Walk-through of a nanobody against an MmcQ/YjbR family protein

The target is a predicted DNA-binding protein of the MmcQ/YjbR family from Xanthomonadales, possibly one domain of it.

Target sequence: MAKKASQRDLDSWLGRLPGVSTDVKWGADLCYLVRDKMFCVYCLEGEGKGSLSFKAGEDRFLELTDRPGFVPAPYLARAHWVKLDDTSVLPREELQALLRQAYDLIVAKLPKKVQKELAAG

Starting nanobody, numbered sequentially from its first residue: QVKLEESGGGLVQAGGSLRLSCAASGRTSDIDAMGWFRQTPGKERELVAAIKLYDGITHYADSVKGRFTISRDNAKSTVYLQMNSLKPEDTAVYYCAALDVKEERFYWGPGTQVTVSS

Co-folded model of the target and the binder:
């Protein structure tokens, strides 16, 4: 089992991506945004502390939700988000790759002008 | 697609009260929650209060518990922040925010200044 991902780990991994905001806390949830769209949500406190929800996309949703440790994300399952209650079940490199994929999926939904701005910057 | 418009900000003496309003217009049917953030220059935005629109569950920052109340008018797509016992530390720009689940995004209002003089 890998070490559980912390908020510091996520801020480091995701804060380097173009256009990412790491400062939107909504109750117990830390929301990682690109141009006001969510791609990852980290639970800061309470019973779900340390759990991570993120965009899986249509292509991978069924694959990921069939794996141990993944469930459809509450409220966001229809948008093909998954939730990982315990991040230590994945190697860190795999978790980082999934989160980068979540970012890319959300960026692809932005207007093409905005996508070009993010790539230039 | 969703516009948020705040009102009710201004200058008030410490110990006083203000009531902020945020009206949502446009395509509001998929808004899951609304709330208020505040920001002072050089600092990150902080959530002040939030309400889930379906079930009315609220959340408050520790610094405002017991002094601020968020409420909703279901018919008007409007949320309110009643701010009592104001302190100079409450001085900030207050932004209304809405979480739109269908679009996987937040919408923000332009903000309203609240200034509490000692």
């Amino acid at each position: 089992m890998a070490k559980k991902a912390s908020q510091r780990d996520l801020d480091s991994w995701l804060g380097r991506l173009p256009g990412v905001s790491t400062d939107v806390k909504w109750g117990a949830d830390l929301c990682y945004l690109v141009r006001d769209k969510m791609f990852c949500v980290y639970c800061l406190e309470g019973e779900g502390k340390g759990s991570l929800s993120f965009k899986a996309g249509e292509d991978r949703f069924l694959e990921l939700t069939d794996r141990p440790g993944f469930v459809p994300a509450p409220y966001l399952a229809r948008a093909h988000w998954v939730k990982l209650d315990d991040t230590s079940v994945l190697p860190r490199e795999e978790l980082q790759a999934l989160l980068r994929q979540a970012y890319d999926l959300i960026v692809a939904k932005l207007p093409k002008k905005v996508q070009k701005e993010l790539a230039a910057g | 697609q969703v516009k948020l418009e705040e009102s009710g900000g201004g200058l008030v003496q410490a110990g006083g009260s203000l009531r902020l309003s945020c009206a949502a217009s446009g395509r509001t049917s998929d808004i899951d929650a609304m709330g208020w953030f505040r920001q002072t220059p050089g600092k990150e935005r902080e959530l002040v209060a939030a309400i889930k629109l379906y079930d009315g569950i609220t959340h408050y920052a520790d610094s405002v518990k017991g002094r601020f109340t968020i409420s909703r008018d279901n018919a008007k797509s409007t949320v309110y922040l009643q701010m009592n016992s104001l302190k100079p530390e409450d001085t900030a720009v207050y932004y209304c925010a809405a979480l739109d689940v269908k679009e996987e995004r937040f919408y923000w209002g332009p903000g309203t200044q609240v200034t509490v003089s000692s």

No design described here has been made or tested: the structures are computed models, and every effect on binding is a prediction.

1. The first candidate carries the swap A33M, in the nanobody's CDR1. Predicted affinity is much lower, so the starting design remains the reference. A33 packs against the target's W26, and M33 still does. D30 even gains a salt bridge with the target's R78, while the framework residue W108 loses its hydrogen bond to the target's D36. A likely reason is size: methionine is much bulkier than alanine, and there may be little room beside W26.

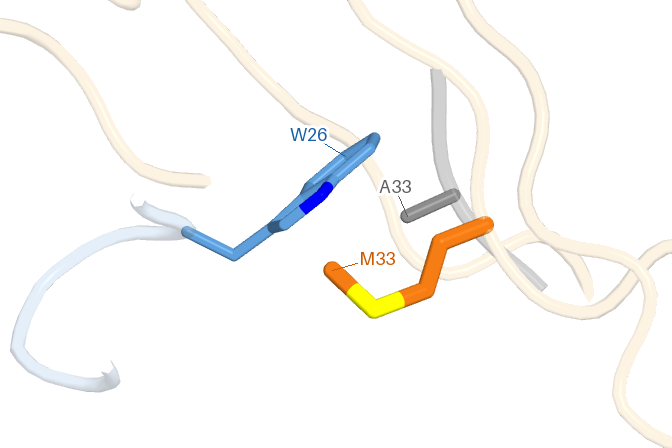
Close-up of A33M, with the old side chain in gray, the new one in orange and the target's W26 in blue. Dashes in these pictures mark polar contacts in a single prediction; only those that persist from model to model count as bonds in the text.

2. The next candidate has V101D, in CDR3. The predicted effect is strongly negative, and the reference stays as it was. V101 packs on the target's L76, a nonpolar contact on a loop. D101 makes only slight contact with L76, R78 and A79, and the whole nanobody shifts in the model, costing A33 its packing on the target's W26. Aspartate's charge probably suits the nonpolar L76 poorly.

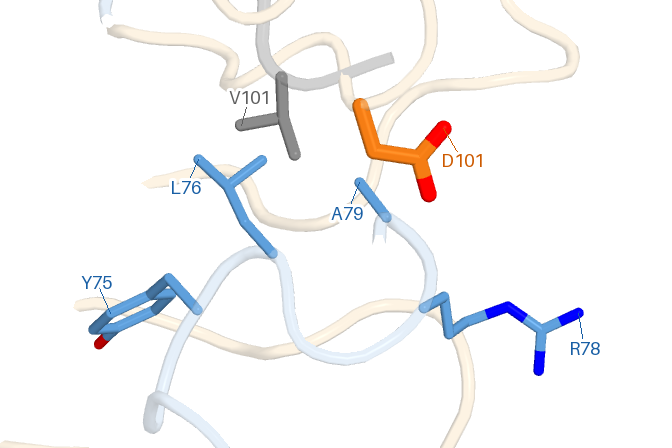
Close-up of V101D with the target's Y75, L76, R78 and A79.

3. Here the swap is K52W, in CDR2. Predicted affinity is higher, so W52 is carried forward in a new reference. K52 has no steady contact with the target, whereas W52 packs on the target's Y75. Nearby, D55 gains a hydrogen bond to Y75 and D32 a salt bridge with R78. Some contacts are lost, including E104's packing on the target's A79. The gain plausibly comes from placing an aromatic side chain against an aromatic residue.

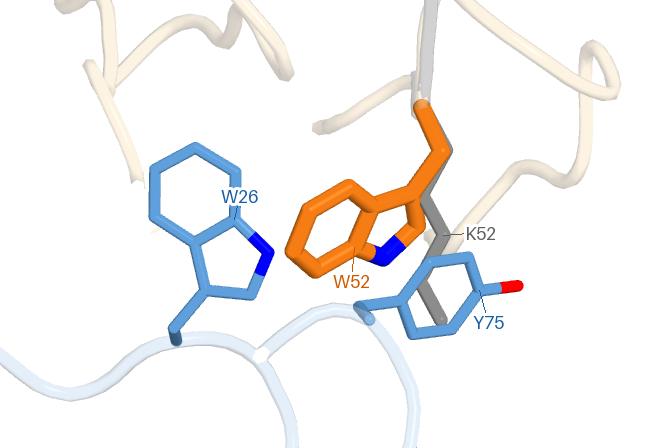
Close-up of K52W, the old nanobody laid onto the new pose, with the target's W26 and Y75.

4. This candidate adds D32V, in CDR1. The predicted effect is positive, and V32 joins W52 in the reference. D32 forms a salt bridge with the target's R78; V32 only grazes Y75 and R78. The salt bridge is not lost to the interface, however, because the nanobody's D30 now makes it. F106 gives up its backbone hydrogen bond to the target's D36. One inference is that a second acid beside D30 is unnecessary here, so an uncharged side chain serves better.

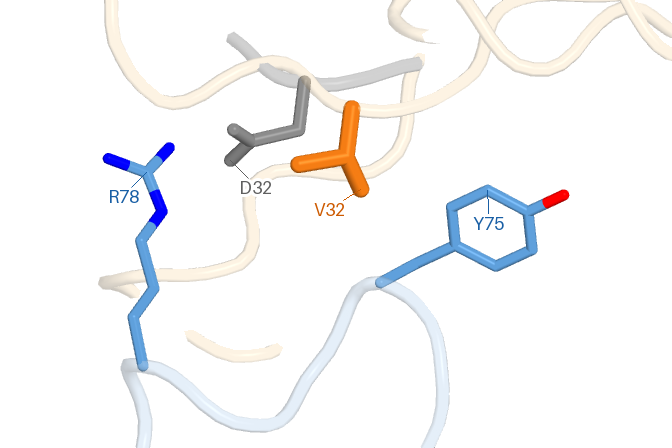
Close-up of D32V with the target's Y75 and R78.

5. A33 changes again, this time through A33V. Predicted affinity is much lower, and the reference is kept. V33 packs on the target's W26 just as A33 does, and F106 gains packing on the target's L33. The contacts alone therefore show no loss. As with methionine, the added bulk may be what this spot resists, even though valine is only modestly larger than alanine.

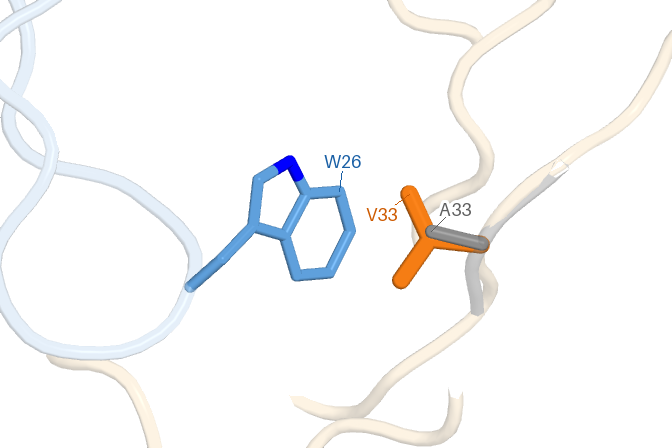
Close-up of A33V with the target's W26.

6. The swap is D55Y, in CDR2. It brings a strongly negative predicted effect, leaving the reference unchanged. D55 both packs on the target's Y75 and hydrogen-bonds to it. Y55 keeps the packing but not the hydrogen bond. New contacts elsewhere, such as E104 on A79 and R105 on D36, do not make up for it. Losing a small, acidic hydrogen-bonding partner for Y75 is a plausible cause.

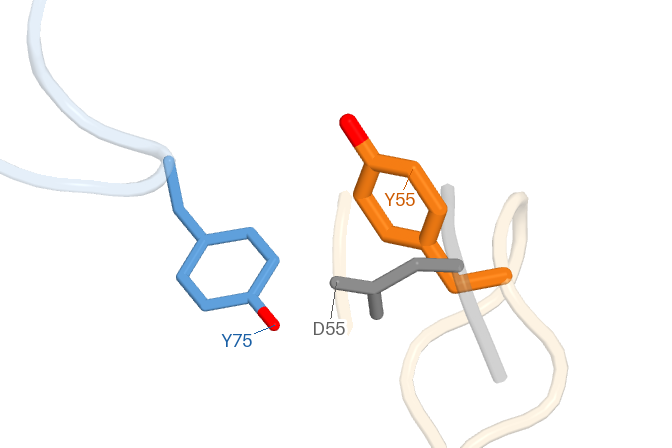
Close-up of D55Y with the target's Y75.

7. At position 52, the candidate makes the swap W52F. Predicted affinity is lower, though not drastically, and W52 stays in the reference. Both side chains are aromatic and both pack on the target's Y75; E104 also gains packing on A79. The listed contacts do not explain the drop. It does show that making the same contact with Y75 is no guarantee of an equal prediction.

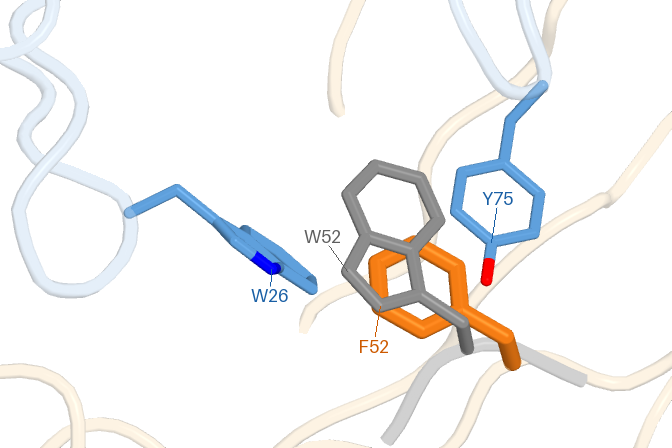
Close-up of W52F with the target's W26 and Y75.

8. Two swaps come together: V32D/W52R. Predicted affinity is much lower, so V32 and W52 are retained. D32 has no steady contact with the target. R52 packs on the target's Y75 and hydrogen-bonds to it, but D55 loses both its contacts with Y75, and D30 loses its salt bridge with R78. Arginine's hydrogen bond seems poor compensation for this wider loss, although the pair cannot show how much each swap contributes.

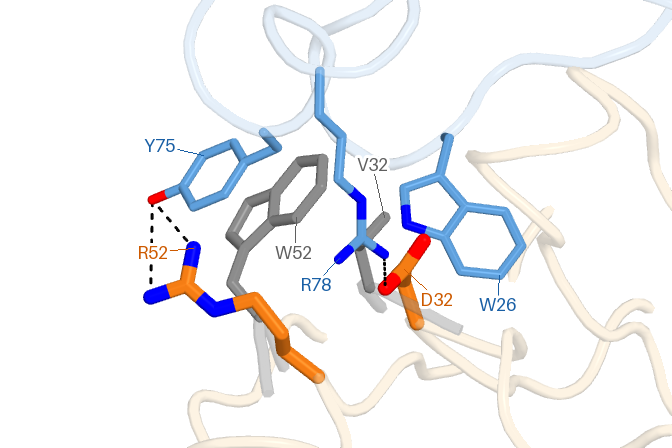
Close-up of W52R/V32D with the target's W26, Y75 and R78.

9. Another pair in CDR2 follows, W52Y/Y54E. The predicted effect is positive, and both swaps enter the reference alongside V32. Y52 keeps the packing on the target's Y75 and adds a hydrogen bond to W26, which W52 lacks. Position 54 has no steady target contact before or after. Tyrosine's mix of aromatic ring and polar hydroxyl fits the contacts seen at 52, but the credit cannot be divided between the two swaps.

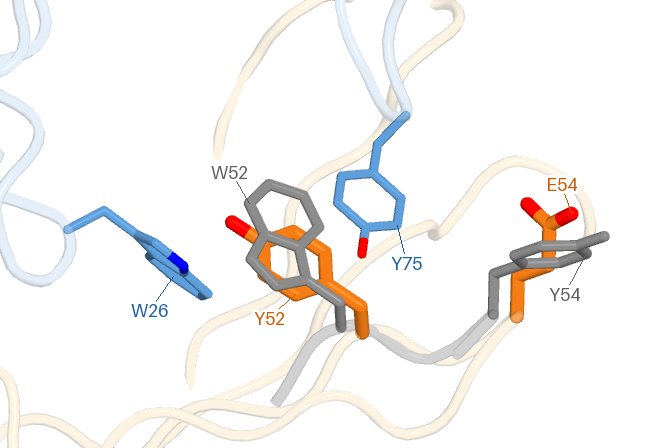
Close-up of W52Y/Y54E with the target's W26 and Y75.

10. The candidate trims position 32 with V32A. Predicted affinity is essentially unchanged, and the reference keeps V32. Valine lightly touches the target's Y75 and R78; alanine lightly touches only Y75. With so little contact at stake, either small, uncharged side chain appears acceptable. That agrees with the earlier result for D32V, where removing the charge mattered more than building a new contact.

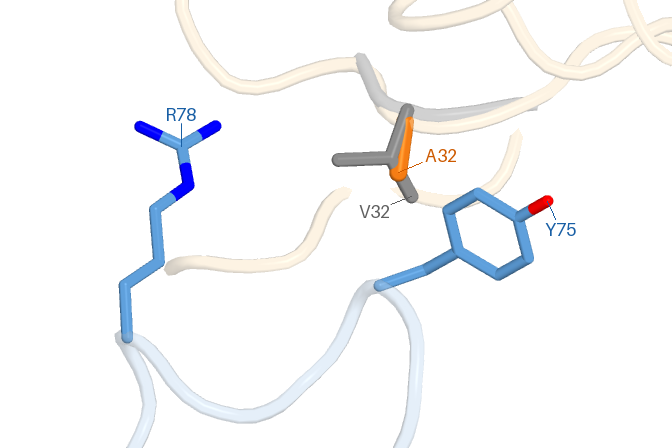
Close-up of V32A with the target's Y75 and R78.

11. This candidate combines Y52G/L99P, spanning CDR2 and CDR3. The predicted effect is strongly negative, and the reference is unchanged. Y52 packs on the target's Y75 and hydrogen-bonds to W26, while L99 packs on M38. The model does not place the new residues reliably, so their contacts cannot be read. Glycine has no side chain to replace tyrosine's, and proline restricts the backbone; either could contribute, and the pair does not separate them.

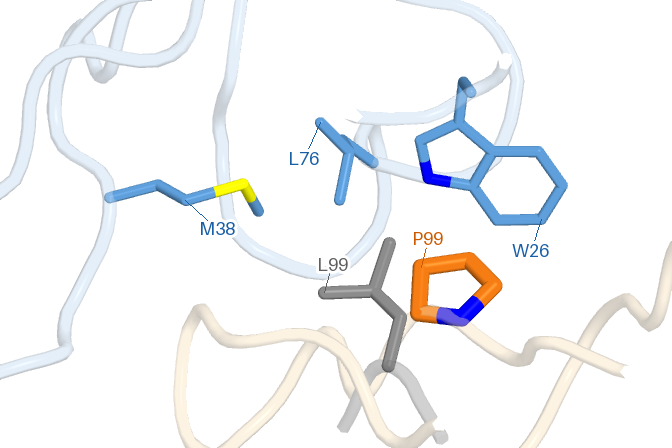
Close-up of L99P, from the candidate that also carries Y52G, with the target's W26, M38 and L76.

12. The swap A97F enlarges a residue in CDR3. Predicted affinity is much lower, and A97 is kept in the reference. A97 lies close to the target's W26 with only slight contact, whereas F97 packs on it fully. At the same time Y52 loses its hydrogen bond to W26. The large ring may crowd this region, so the extra aromatic contact does not pay for itself.

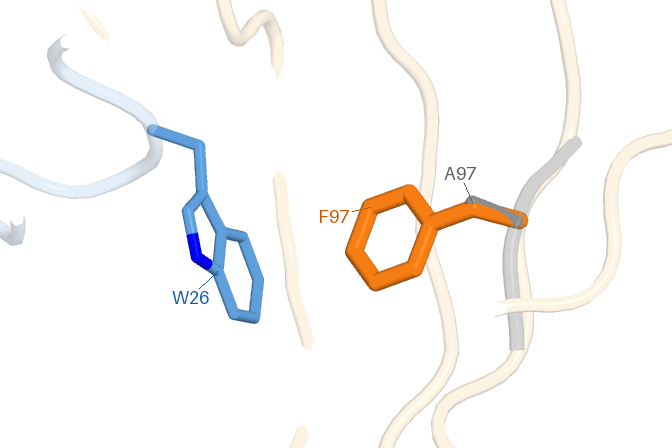
Close-up of A97F with the target's W26.

13. Two CDR1 residues grow at once in A33Y/G35W. The predicted effect is strongly negative, and the reference stands. Both new side chains pack on the target's W26, and L99 joins them there. Yet F37 and A50 lose their packing on W26, and Y52 loses its hydrogen bond to it. The added bulk may displace contacts already in place, though which swap does more harm is unknown.

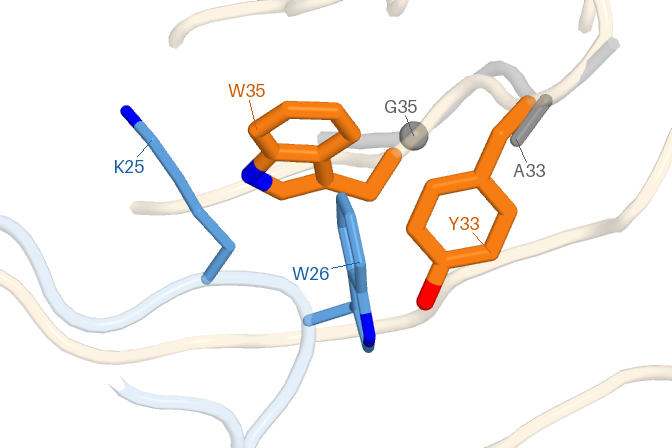
Close-up of A33Y/G35W with the target's K25 and W26.

14. Position 52 is changed alone, by Y52R. Predicted affinity is much lower, so Y52 remains in the reference. R52 still packs on the target's Y75, but the hydrogen bond to W26 is gone. A33 no longer packs on W26, and D55 loses both its contacts with Y75, as it did in the earlier candidate with R52. A charged, flexible chain seems a poor substitute for tyrosine's ring and hydroxyl.

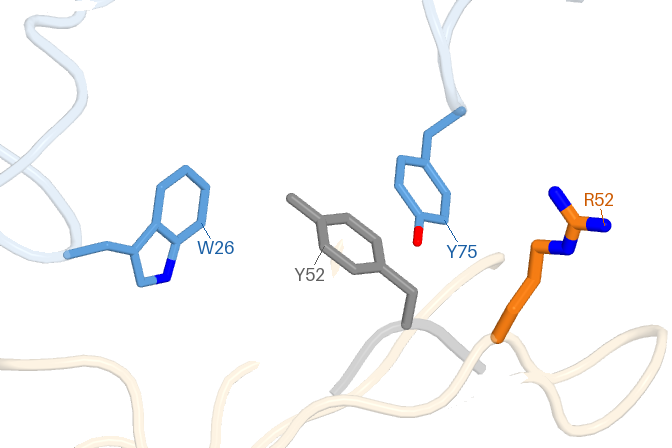
Close-up of Y52R with the target's W26 and Y75.

15. The candidate pairs A33V/Y52G. Predicted affinity is lower, and neither swap is carried forward. V33 packs on the target's W26 and Y75, but G52 only brushes Y75 and has no hydrogen bond to W26. A97 gains packing on W26, while E104 loses its packing on W81. Removing tyrosine's side chain is a plausible part of the cost, but the two swaps are not separated.

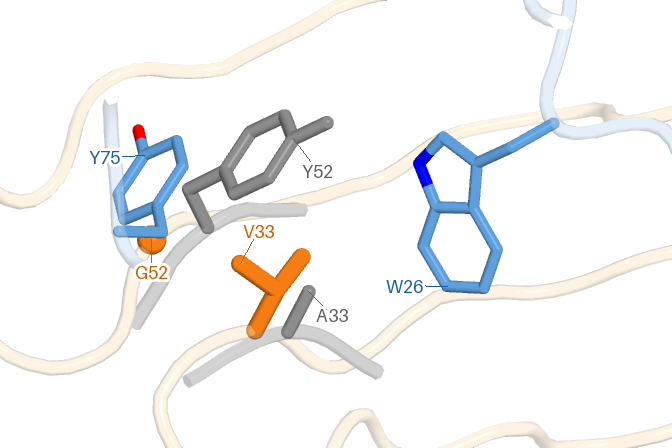
Close-up of A33V/Y52G with the target's W26 and Y75.

16. In CDR3, K102D/E104R reverses two charges. The predicted effect is strongly negative, and the reference is kept. K102 uses its backbone to hydrogen-bond to the target's K109. E104 forms salt bridges with K55 and K109, hydrogen-bonds to W81 and packs on its neighbors. Neither new residue is placed reliably. Arginine at 104 would probably be repelled by the two lysines, though D102 may also contribute.

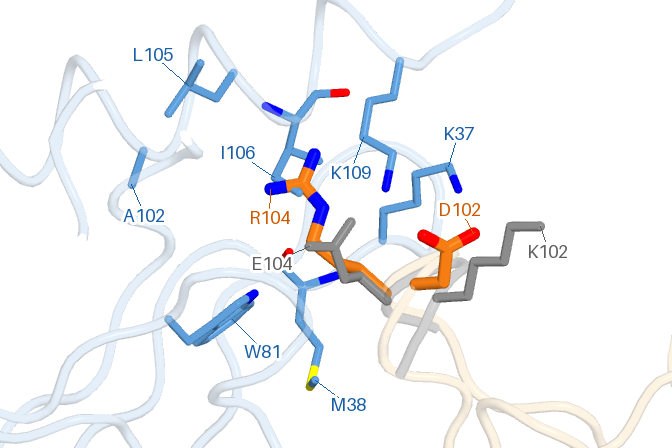
Close-up of E104R/K102D, laid onto the earlier design's pose, with the target's K37, M38, W81, A102, L105, I106 and K109.

17. The swap F106I replaces an aromatic residue in CDR3. Predicted affinity is lower, and F106 stays. F106 packs on the target's V24, W26, C31 and M38. I106 keeps all of these except C31, and Y52 loses its hydrogen bond to W26. Isoleucine is nonpolar but smaller and not aromatic, so it may fill this pocket less well.

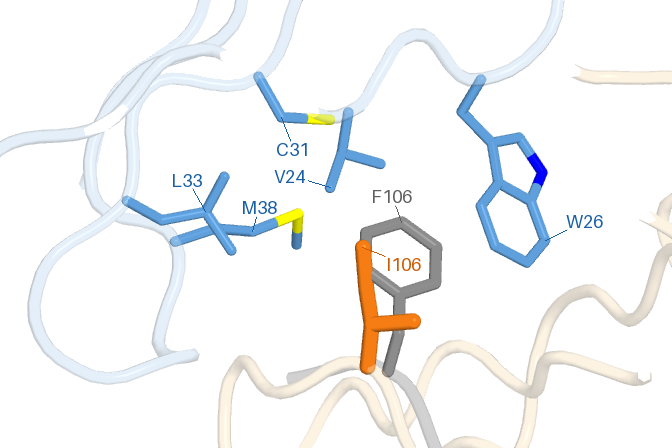
Close-up of F106I with the target's V24, W26, C31, L33 and M38.

18. Position 101 changes once more, through V101Y. The predicted effect is neutral, and V101 is retained. V101 packs on the target's L76 and R78; Y101 packs on R78 and A79. V32 gains packing on Y75, while D30 loses its salt bridge with R78. Gains and losses may roughly balance, with tyrosine still offering the nonpolar surface that aspartate lacked.

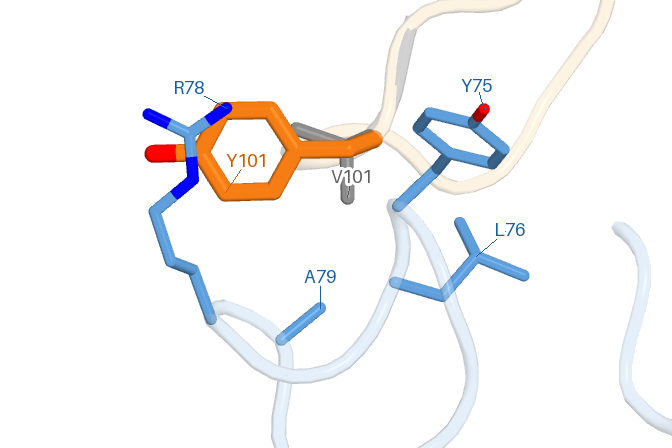
Close-up of V101Y with the target's Y75, L76, R78 and A79.

The overall best is the design from candidate 9, which differs from the start by D32V, K52Y and Y54E. Its predicted affinity is much higher than the starting design's.

Final nanobody sequence: QVKLEESGGGLVQAGGSLRLSCAASGRTSDIVAMGWFRQTPGKERELVAAIYLEDGITHYADSVKGRFTISRDNAKSTVYLQMNSLKPEDTAVYYCAALDVKEERFYWGPGTQVTVSS

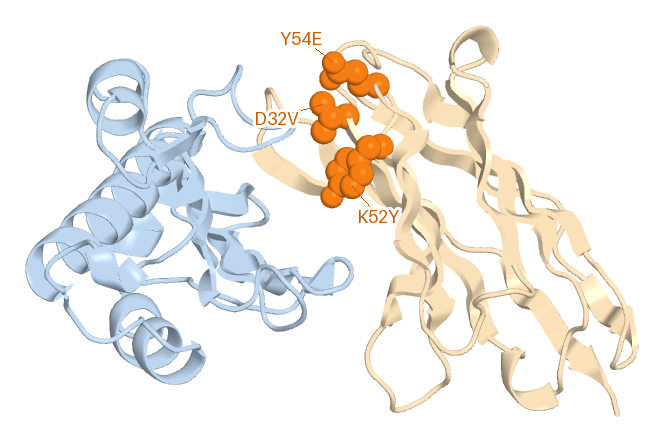
The whole final complex, with the target in pale blue, the nanobody in pale orange and the side chains that differ from the start as orange spheres.

What this target wants from a binder

The predictions favor a close nonpolar fit around the target's W26. The nanobody's A33, F37, L47, A50 and F106 all pack there. Position 33 should stay small: valine and methionine each lower predicted affinity, and the pairs containing valine or tyrosine do too. Phenylalanine at 97 also fares badly, so more contact with W26 is not automatically better. At 106, phenylalanine is favored over isoleucine.

Beside the target's Y75, position 52 favors an aromatic side chain. Tryptophan improves on lysine and outperforms phenylalanine; tyrosine appears in the best design, but it arrived with Y54E, so its own share is uncertain. Arginine is best avoided, and glycine fares poorly in both pairs that include it. D55 should keep its acid, judging by the one replacement tried.

Near the target's R78, a small uncharged residue suits position 32, with D30 available for the salt bridge. That bridge may not be essential, since V101Y loses it at no predicted cost. Position 101 accepts valine or tyrosine but not aspartate.

At the target's K55 and K109, E104 supplies a well-matched negative charge. Reversing it looks unwise, although that was tried only together with K102D. L99, which packs on the target's M38, is likewise worth keeping, with the caution that its proline swap was never tried alone.